# Mutating a nanobody against a DUF2589 domain-containing protein

The surface this nanobody covered on its target, a DUF2589 domain-containing protein, was a stretch of β-strands and the loops around them, with nonpolar and charged side chains lying close together.

Target sequence: MPVLDPIKAALTDHLQTLIKKMTIGSGNTQASSRDGGSGNPLFSKSVEIQRVDERTLSMTALFDSQLTTEQSISEVVLHGDNPLDTPAFRATFMPITKNTSNEVRVDILMEVR

Starting nanobody: QVQLVESGGGLVQAGGSLRLSCAASGFTFSRYIMAWYRQAPGKQRELVASIDTNGIPNYADFVKGRFTISRGNAKNTVYLQMNSLSVEDTAVYYCATGVEILGDDEKFYWGQGTQVTVSS

Predicted structure:
């Protein structure tokens, strides 16, 4: 069933209202549509959202020196106010090291197709 | 200082039950979502259940129907009732929460864990 362009724009509007926070973590199980959230959450922040076009959101957060020890970051989750509830989006990736000497910036481009 | 202390783990036969408790201090308990995670040997830690500030639970697919999360805000305690346990439930169970530390930033805190061992 094709999703019509005005409906895609309306869905994009709704996603923009639902997504509030981004959580990074060290879980590395493969992402799936039935994930219950971050596997091992470490830090959560409010996400900056920009509307790129009628069906596209750009979502960004910067995780700076707030992590107090060296951590392996391998997952990111977008969610509402409750970081432990079911996510709107989860991805896993090859681990990167976060410590007090660096920052991690996560940019996610989400397009309703 | 945020502290989370789990208790109630132990050895139980398959088909049996255990009730876990997590005593919390150092933050305004009623304002935060509480969760139980578990970690089996050689595996990643995984979410088991969470309960929001209104007492509404959420469960991982694998535990739905067998486990019940609840909270007692007057006692600053979150509970996990685990029924119909099987060997696959053997793990260290952790209490966790994300506590706001600067603006709307949250840092995640974990207890030391309590061992649950299910024998066949």
């Amino acid at each position: 069933m094709p999703v019509l362009d005005p409906i895609k724009a309306a869905l994009t509007d709704h996603l923009q209202t639902l997504i509030k926070k981004m959580t990074i973590g060290s879980g590395n199980t493969q992402a799936s549509s039935r994930d219950g959230g971050s596997g091992n959450p470490l830090f959560s922040k409010s996400v900056e959202i920009q509307r790129v076009d009628e069906r596209t959101l750009s979502m960004t957060a910067l995780f700076d020196s707030q992590l107090t020890t060296e951590q392996s970051i391998s997952e990111v989750v977008l969610h509402g106010d409750n970081p432990l509830d079911t996510p709107a989006f989860r991805a896993t990736f090859m681990p990167i090291t976060k410590n007090t000497s660096n920052e991690v910036r996560v940019d996610i481009l989400m397009e309703v197709r | 200082q945020v502290q989370l202390v789990e208790s109630g783990g132990g050895l139980v036969q398959a088909g049996g039950s255990l009730r876990l408790s997590c005593a919390a201090s150092g933050f305004t308990f009623s304002r935060y979502i509480m969760a139980w995670y578990r970690q089996a040997p050689g595996k990643q830690r995984e979410l088991v259940a969470s309960i929001d500030t209104n007492g509404i639970p959420n469960y991982a697919d694998f535990v739905k129907g067998r486990f019940t999360i609840s909270r007692g805000n007057a006692k600053n305690t979150v509970y996990l009732q685990m029924n119909s346990l099987s060997v696959e439930d053997t793990a260290v169970y952790y209490c966790a929460t994300g506590v706001e530390i600067l603006g709307d930033d949250e840092k995640f805190y974990w207890g030391q864990g309590t061992q649950v061992t299910v024998s066949s």

Every statement about binding here rests on computed assessments of predicted structures, with neither structures nor outcomes measured. Residues are numbered sequentially along each chain, not by an antibody scheme. Each mutant was made from, and compared with, the best design so far, called the incumbent.

## 1. I101D

I101D replaced a CDR3 isoleucine with aspartate. The starting design could not be placed reliably on the target, so the isoleucine had no assignable partners. The mutation was predicted to diminish binding and was dropped. Its placement was also uncertain, leaving no contacts to explain the result.

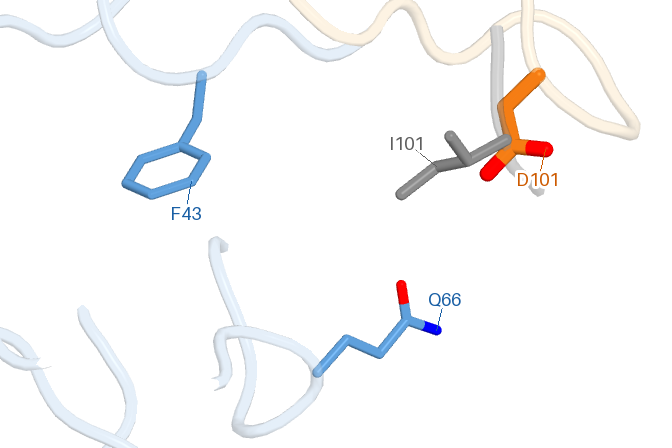
I101D near target F43 and Q66, with the old side chain in gray, the new one in orange and target residues in blue. In every panel, a dashed line is a polar contact in that particular model; a bond that most other predictions lack is treated as absent in the text.

## 2. N58L

In CDR2, N58L exchanged an asparagine, likewise without known partners, for leucine. By the model, this mutant was less likely to bind. Again no dependable complex emerged to suggest why, and the starting design remained the incumbent.

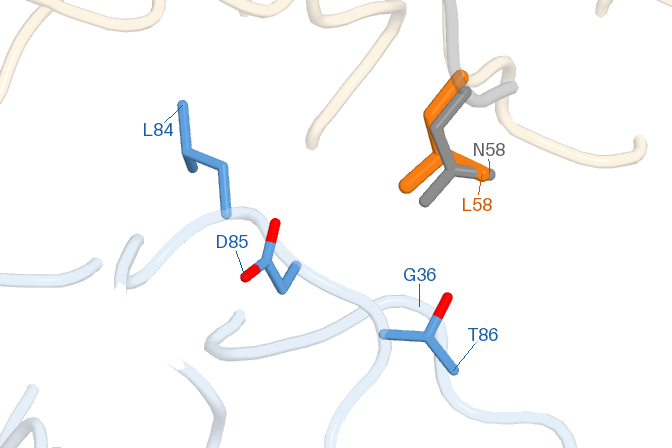
N58L with target G36, L84, D85 and T86.

## 3. L102R

L102R put arginine in place of a CDR3 leucine whose contacts were undefined. The change was predicted to boost binding and was carried forward. The nanobody now took up a well-defined position, with R102 forming a salt bridge to target D64 and both hydrogen-bonding to and lying against target Q66. A long, positive side chain probably suited this polar, acidic loop better than leucine did.

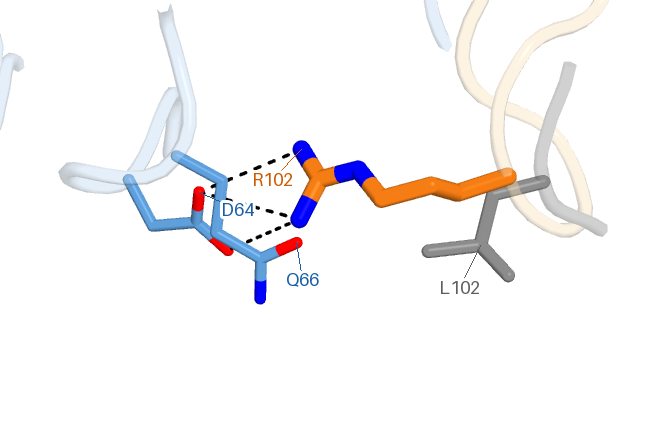
L102R beside target D64 and Q66.

## 4. N58R

Binder N58, which only grazed target L84 and D85, became arginine in N58R. Predicted binding was essentially unchanged, so asparagine stayed. The arginine did form a salt bridge with target D85, but such a pair may barely repay the cost of pulling both charges away from water.

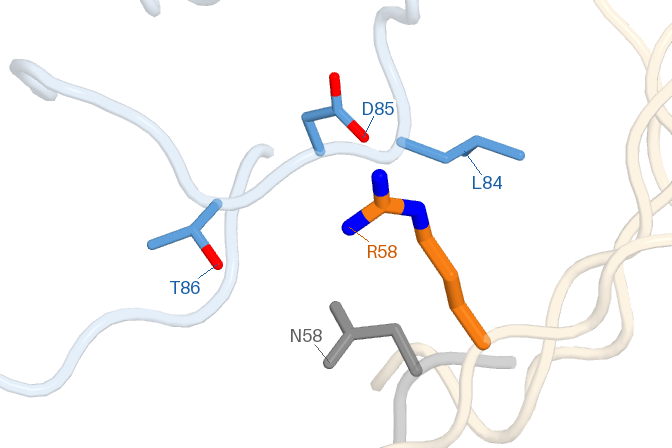
N58R alongside target L84, D85 and T86.

## 5. D105L

D105L removed a CDR3 aspartate that lay against target K45 and formed a salt bridge with it. The mutant was more likely to bind, by the model, and became the incumbent. Leucine still touched K45 and also reached target F43, F63 and L67. Elsewhere, binder D104 settled against K45, while binder Y37 left target P41. Covering this hydrophobic patch was apparently worth more than the charge pair.

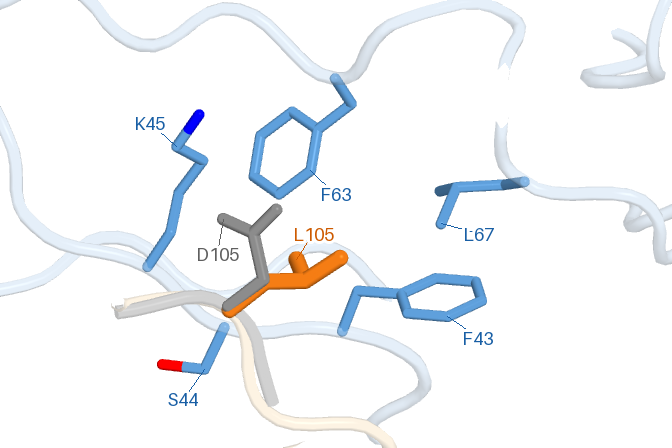
D105L among target F43, K45, F63 and L67.

## 6. A35M/F108L

A35M/F108L changed a CDR1 alanine that brushed target L84 and a CDR3 phenylalanine that contacted target T23, P41 through S44, P83 and L84. Together they were predicted to diminish binding, and neither was kept. M35 found no stable partner. L108 retained a backbone hydrogen bond to target L42 but touched only P41 through F43. Binder D104 also lost a hydrogen bond to target S46, though R102 gained contact with target Q66. Losing the ring was a plausible cause, but the two mutations were not separated.

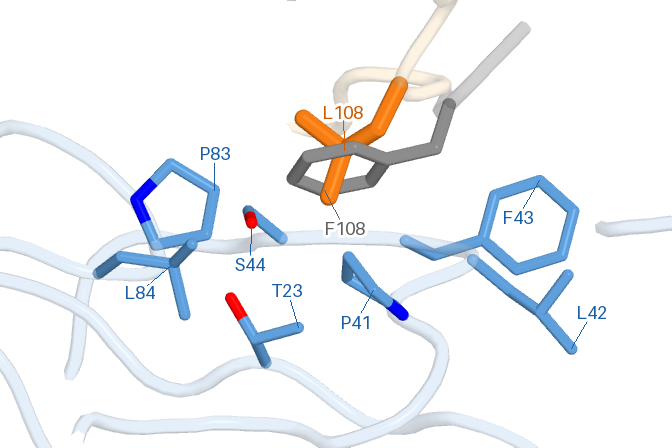
F108L with target T23, P41 through S44, P83 and L84.

## 7. I33P

I33P introduced proline into CDR1, where isoleucine had rested on target N82. The model found the mutant about as likely to bind as the incumbent, which stood. Proline touched both N82 and target L84, an addition that seemed to count for little.

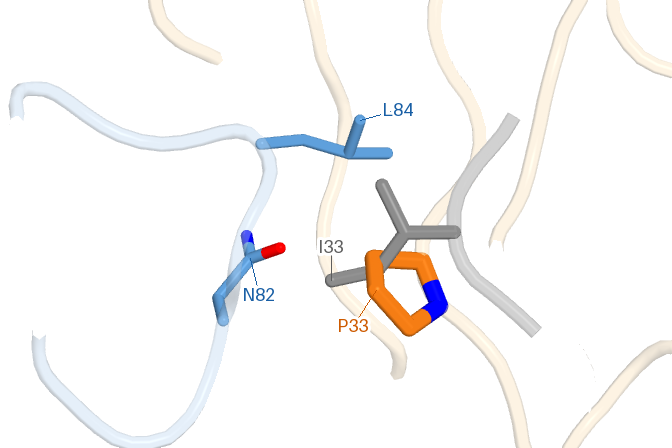
I33P next to target N82 and L84.

## 8. L105S

L105S substituted serine for the leucine nestled among target F43, K45, F63 and L67. This was predicted to diminish binding sharply, and leucine was retained. Serine merely skimmed target S44 and K45, and binder D104 lost its hydrogen bond to the target S46 backbone. New contacts from binder L47 to target L84 and from R102 to target Q66 did not compensate. Like aspartate, serine was presumably too polar and short for the patch.

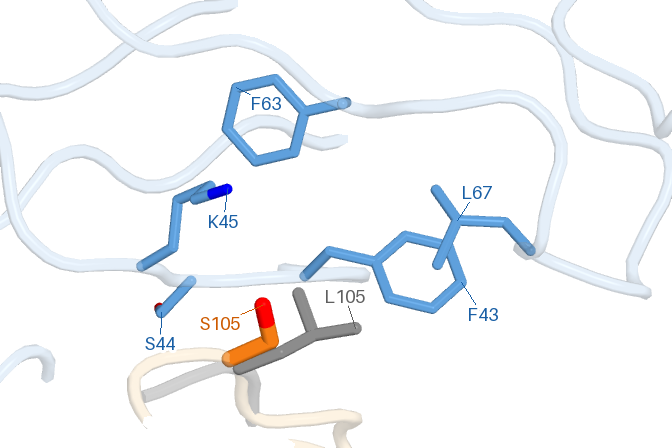
L105S amid target F43, S44, K45, F63 and L67.

## 9. K107M

CDR3 lysine K107 lay against target F43, and K107M gave it an uncharged side chain of similar shape. By the model, the mutant was far less likely to bind, and it was set aside. It no longer had a reliable position on the target. The lysine's charge may have mattered, but its contact with F43 did not explain so large a loss.

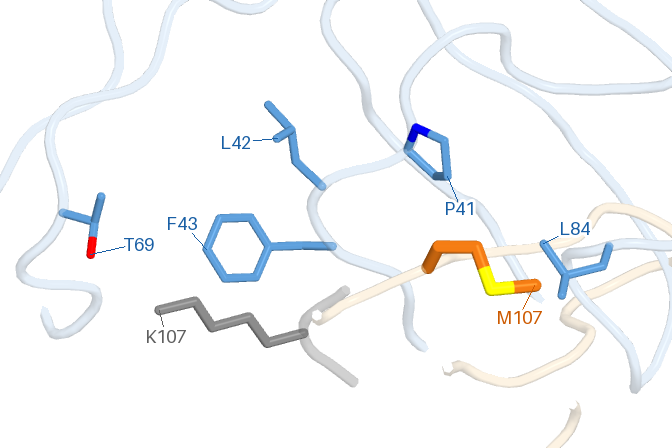
K107M laid onto the incumbent's pose, with target P41, L42, F43, T69 and L84.

## 10. N58L/F108Q

N58L/F108Q altered an asparagine at the fringe of target D85 and the phenylalanine spanning target T23, P41 through S44, P83 and L84. The pair was predicted to diminish binding and was discarded. L58 met target N82 and L84, while Q108 kept the backbone bond but touched only target P41 and L42. Binder L47 and E106 gained contacts with target L84 and S44, respectively, and D104 lost its hydrogen bonds to target S46. Reduced packing at 108 may have contributed, although N58L had also been unfavorable alone in the starting design.

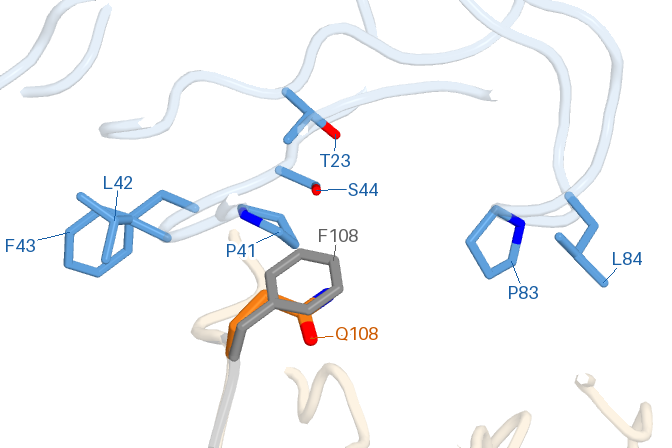
F108Q facing target T23, P41 through S44, P83 and L84.

## 11. D104W

D104W placed tryptophan where a CDR3 aspartate contacted target K45 and S46 and hydrogen-bonded to the serine's side chain and backbone. The model rated this mutant much less likely to bind, so aspartate stayed. Tryptophan made only glancing contact with target S44 through S46. Binder R102 lost its hydrogen bond to target Q66, and F108 came off target F43. The bulky ring probably could not replace those close polar interactions and disturbed the loop as well.

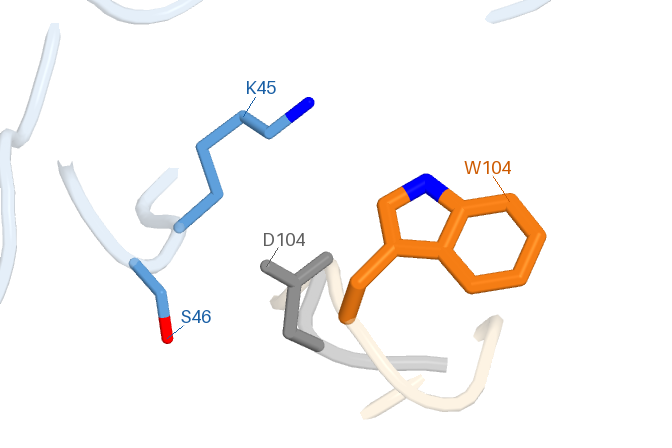
D104W beside target K45 and S46.

## 12. I33P/S50W

I33P/S50W combined the CDR1 proline with a tryptophan in CDR2. The original isoleucine touched target N82, and the serine target L84. This combination was predicted to boost binding, and both mutations entered the incumbent. W50 spread across target N82, L84 and D85 and hydrogen-bonded to the L84 backbone, while P33 rested on L84. Binder Y37 regained target P41, and F108 lost target F43. Since proline alone had been neutral, the tryptophan's broad coverage likely drove the gain, possibly with help from proline.

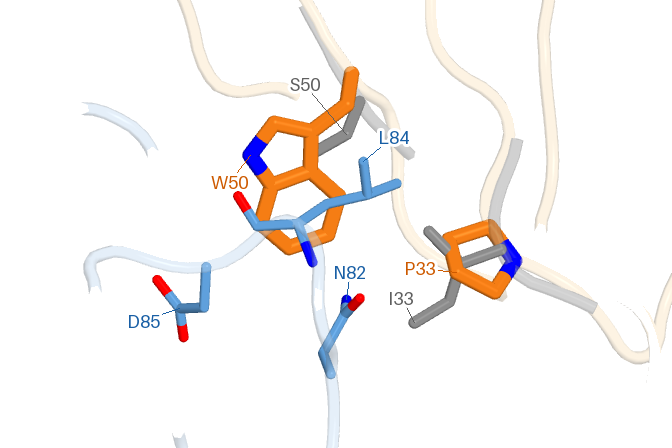
I33P/S50W with target N82, L84 and D85.

## 13. F108R

F108R swapped in arginine for the ring that now contacted target P41, L42 and P83. It was predicted to diminish binding severely and was not adopted. The complex could no longer be modelled with confidence, perhaps because a charge was poorly tolerated among these nonpolar residues.

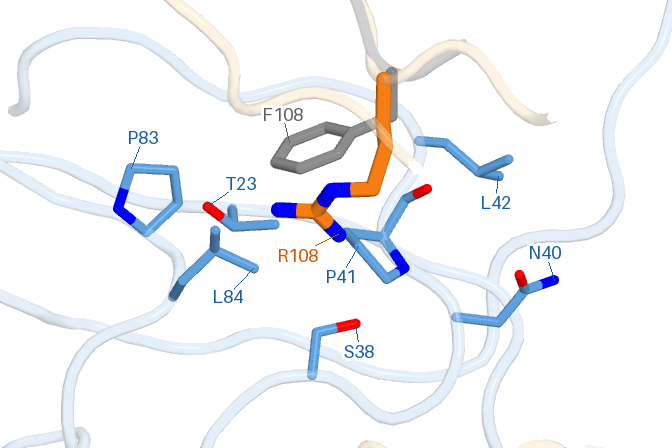
F108R superimposed on the incumbent's pose, near target residues including P41, L42 and P83.

## 14. F108V

F108V replaced the same ring, on target P41, L42 and P83, with a small hydrophobic side chain. The mutant was far less likely to bind, by the model, and phenylalanine stayed. Valine kept P41, L42 and the backbone hydrogen bond but lost P83, suggesting that the site required reach as well as hydrophobicity.

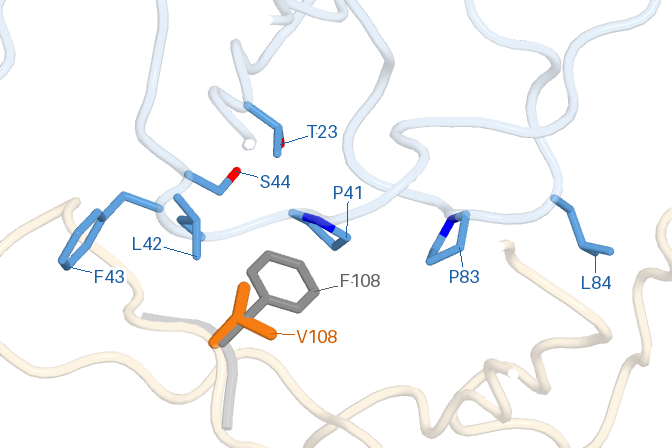
F108V with target T23, P41 through S44, P83 and L84.

## 15. E106L

E106L changed a CDR3 glutamate that formed a salt bridge with target K21 and a backbone hydrogen bond with target S44. The predicted likelihood of binding held about level, and the incumbent stood. The backbone bond survived, while the salt bridge disappeared, as did binder P33's contact with target L84. The main chain seemed to matter most here.

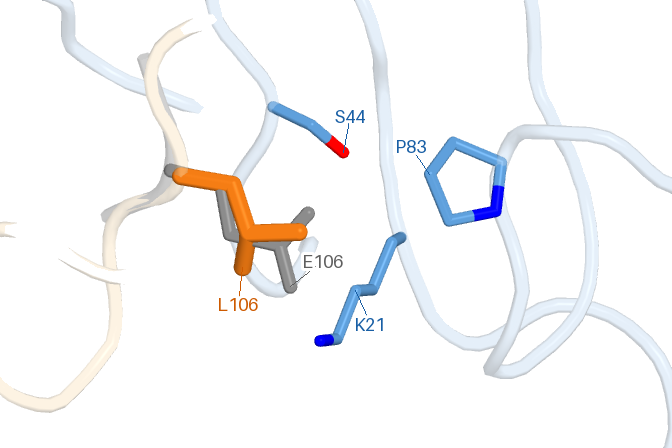
E106L near target K21, S44 and P83.

## 16. E106Q

E106Q turned that glutamate, paired with target K21 and S44, into its neutral amide. By the model, binding was about as likely as before, and glutamate was kept. Glutamine, like leucine, preserved only the backbone bond to S44, supporting the idea that the salt bridge was dispensable.

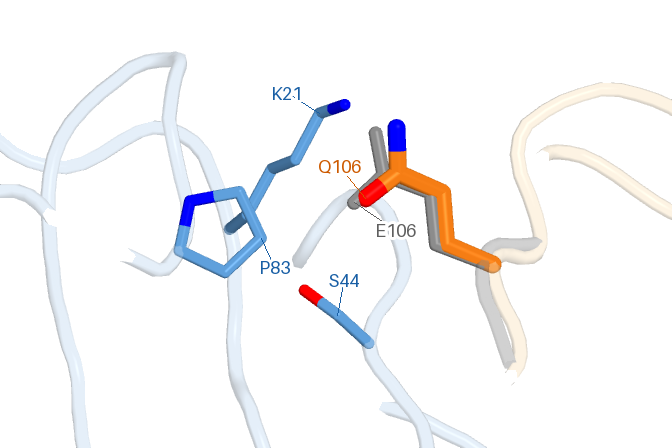
E106Q alongside target K21, S44 and P83.

## 17. F108K

F108K set lysine in place of the phenylalanine on target P41, L42 and P83. The model made this mutant much less likely to bind, and it was dropped. As with arginine, no trustworthy placement remained, consistent with a flexible, charged chain being a poor substitute for a broad nonpolar ring.

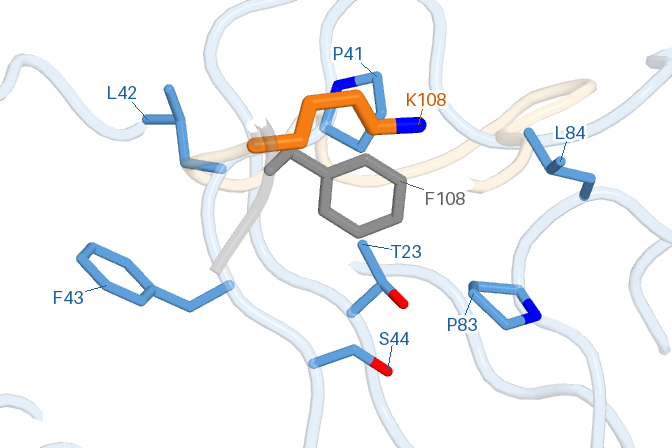
F108K overlaid on the incumbent's pose, with target T23, P41 through S44, P83 and L84.

## 18. K107F

K107F put an aromatic ring where lysine lay along target F43. The mutation was predicted to diminish binding greatly, so lysine remained. The nanobody again lacked a settled position. Two unfavorable hydrophobic replacements suggested a role for the lysine's charged tip, though no contact showed what it was.

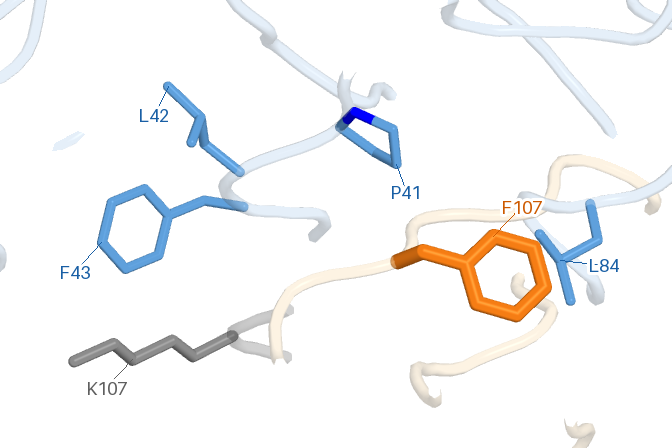
K107F laid onto the incumbent's pose, beside target P41, L42, F43 and L84.

## 19. G98V

G98V added a side chain at a CDR3 glycine that had no consistent target contact. It was predicted to boost binding and was kept. Valine rested on target P83. Binder R45 gained packing and a hydrogen bond at the target G39 backbone, and F108 reached target T23, while binder Y37 and Q44 lost packing against target P41 and N28, respectively. Valine may have filled a gap, stiffened the base of CDR3, or both.

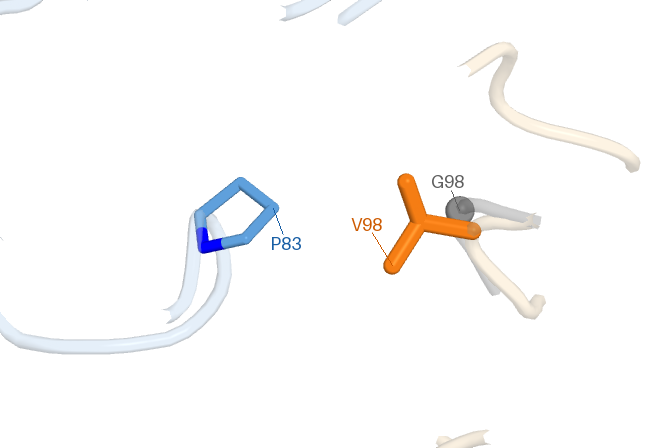
G98V next to target P83.

## The resulting design and what the target favored

The best design carried I33P/S50W/G98V/L102R/D105L. By the model, it was far more likely to bind than the start, and its interface was confidently predicted.

Final sequence: QVQLVESGGGLVQAGGSLRLSCAASGFTFSRYPMAWYRQAPGKQRELVAWIDTNGIPNYADFVKGRFTISRGNAKNTVYLQMNSLSVEDTAVYYCATVVEIRGDLEKFYWGQGTQVTVSS

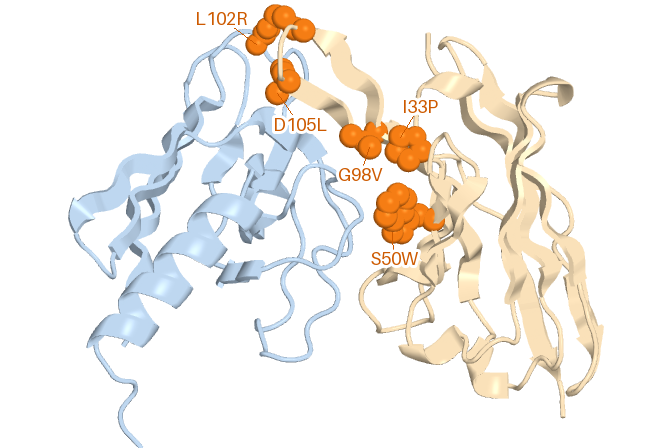
The whole final complex, with the target in pale blue, the binder in pale orange and side chains that differ from the start as orange spheres.

The predictions favored a CDR3 running along the target's L42–S46 strand, with backbone hydrogen bonds from binder 106 and 108 to target S44 and L42. Along that loop they preferred arginine at 102 for target D64, a small polar aspartate at 104 by target S46, and leucine at 105 on the patch around target F43 and L67. They also called for lysine at 107 and phenylalanine at 108, whose ring linked the strand to target P83.

On the target's N82–D85 loop, the predictions favored nonpolar coverage from the binder: tryptophan at 50, accompanied by proline at 33, and valine at 98. Framework residues Y37, Q44, R45 and W110 extended the interface but were never varied.

The changes to avoid, by the model, were shrinking or charging binder 108, placing a small polar residue at 105, adding bulk at 104 and making 107 hydrophobic. Salt bridges from binder 58 and 106 made little predicted difference, so a charge pair alone was no reason to choose a residue.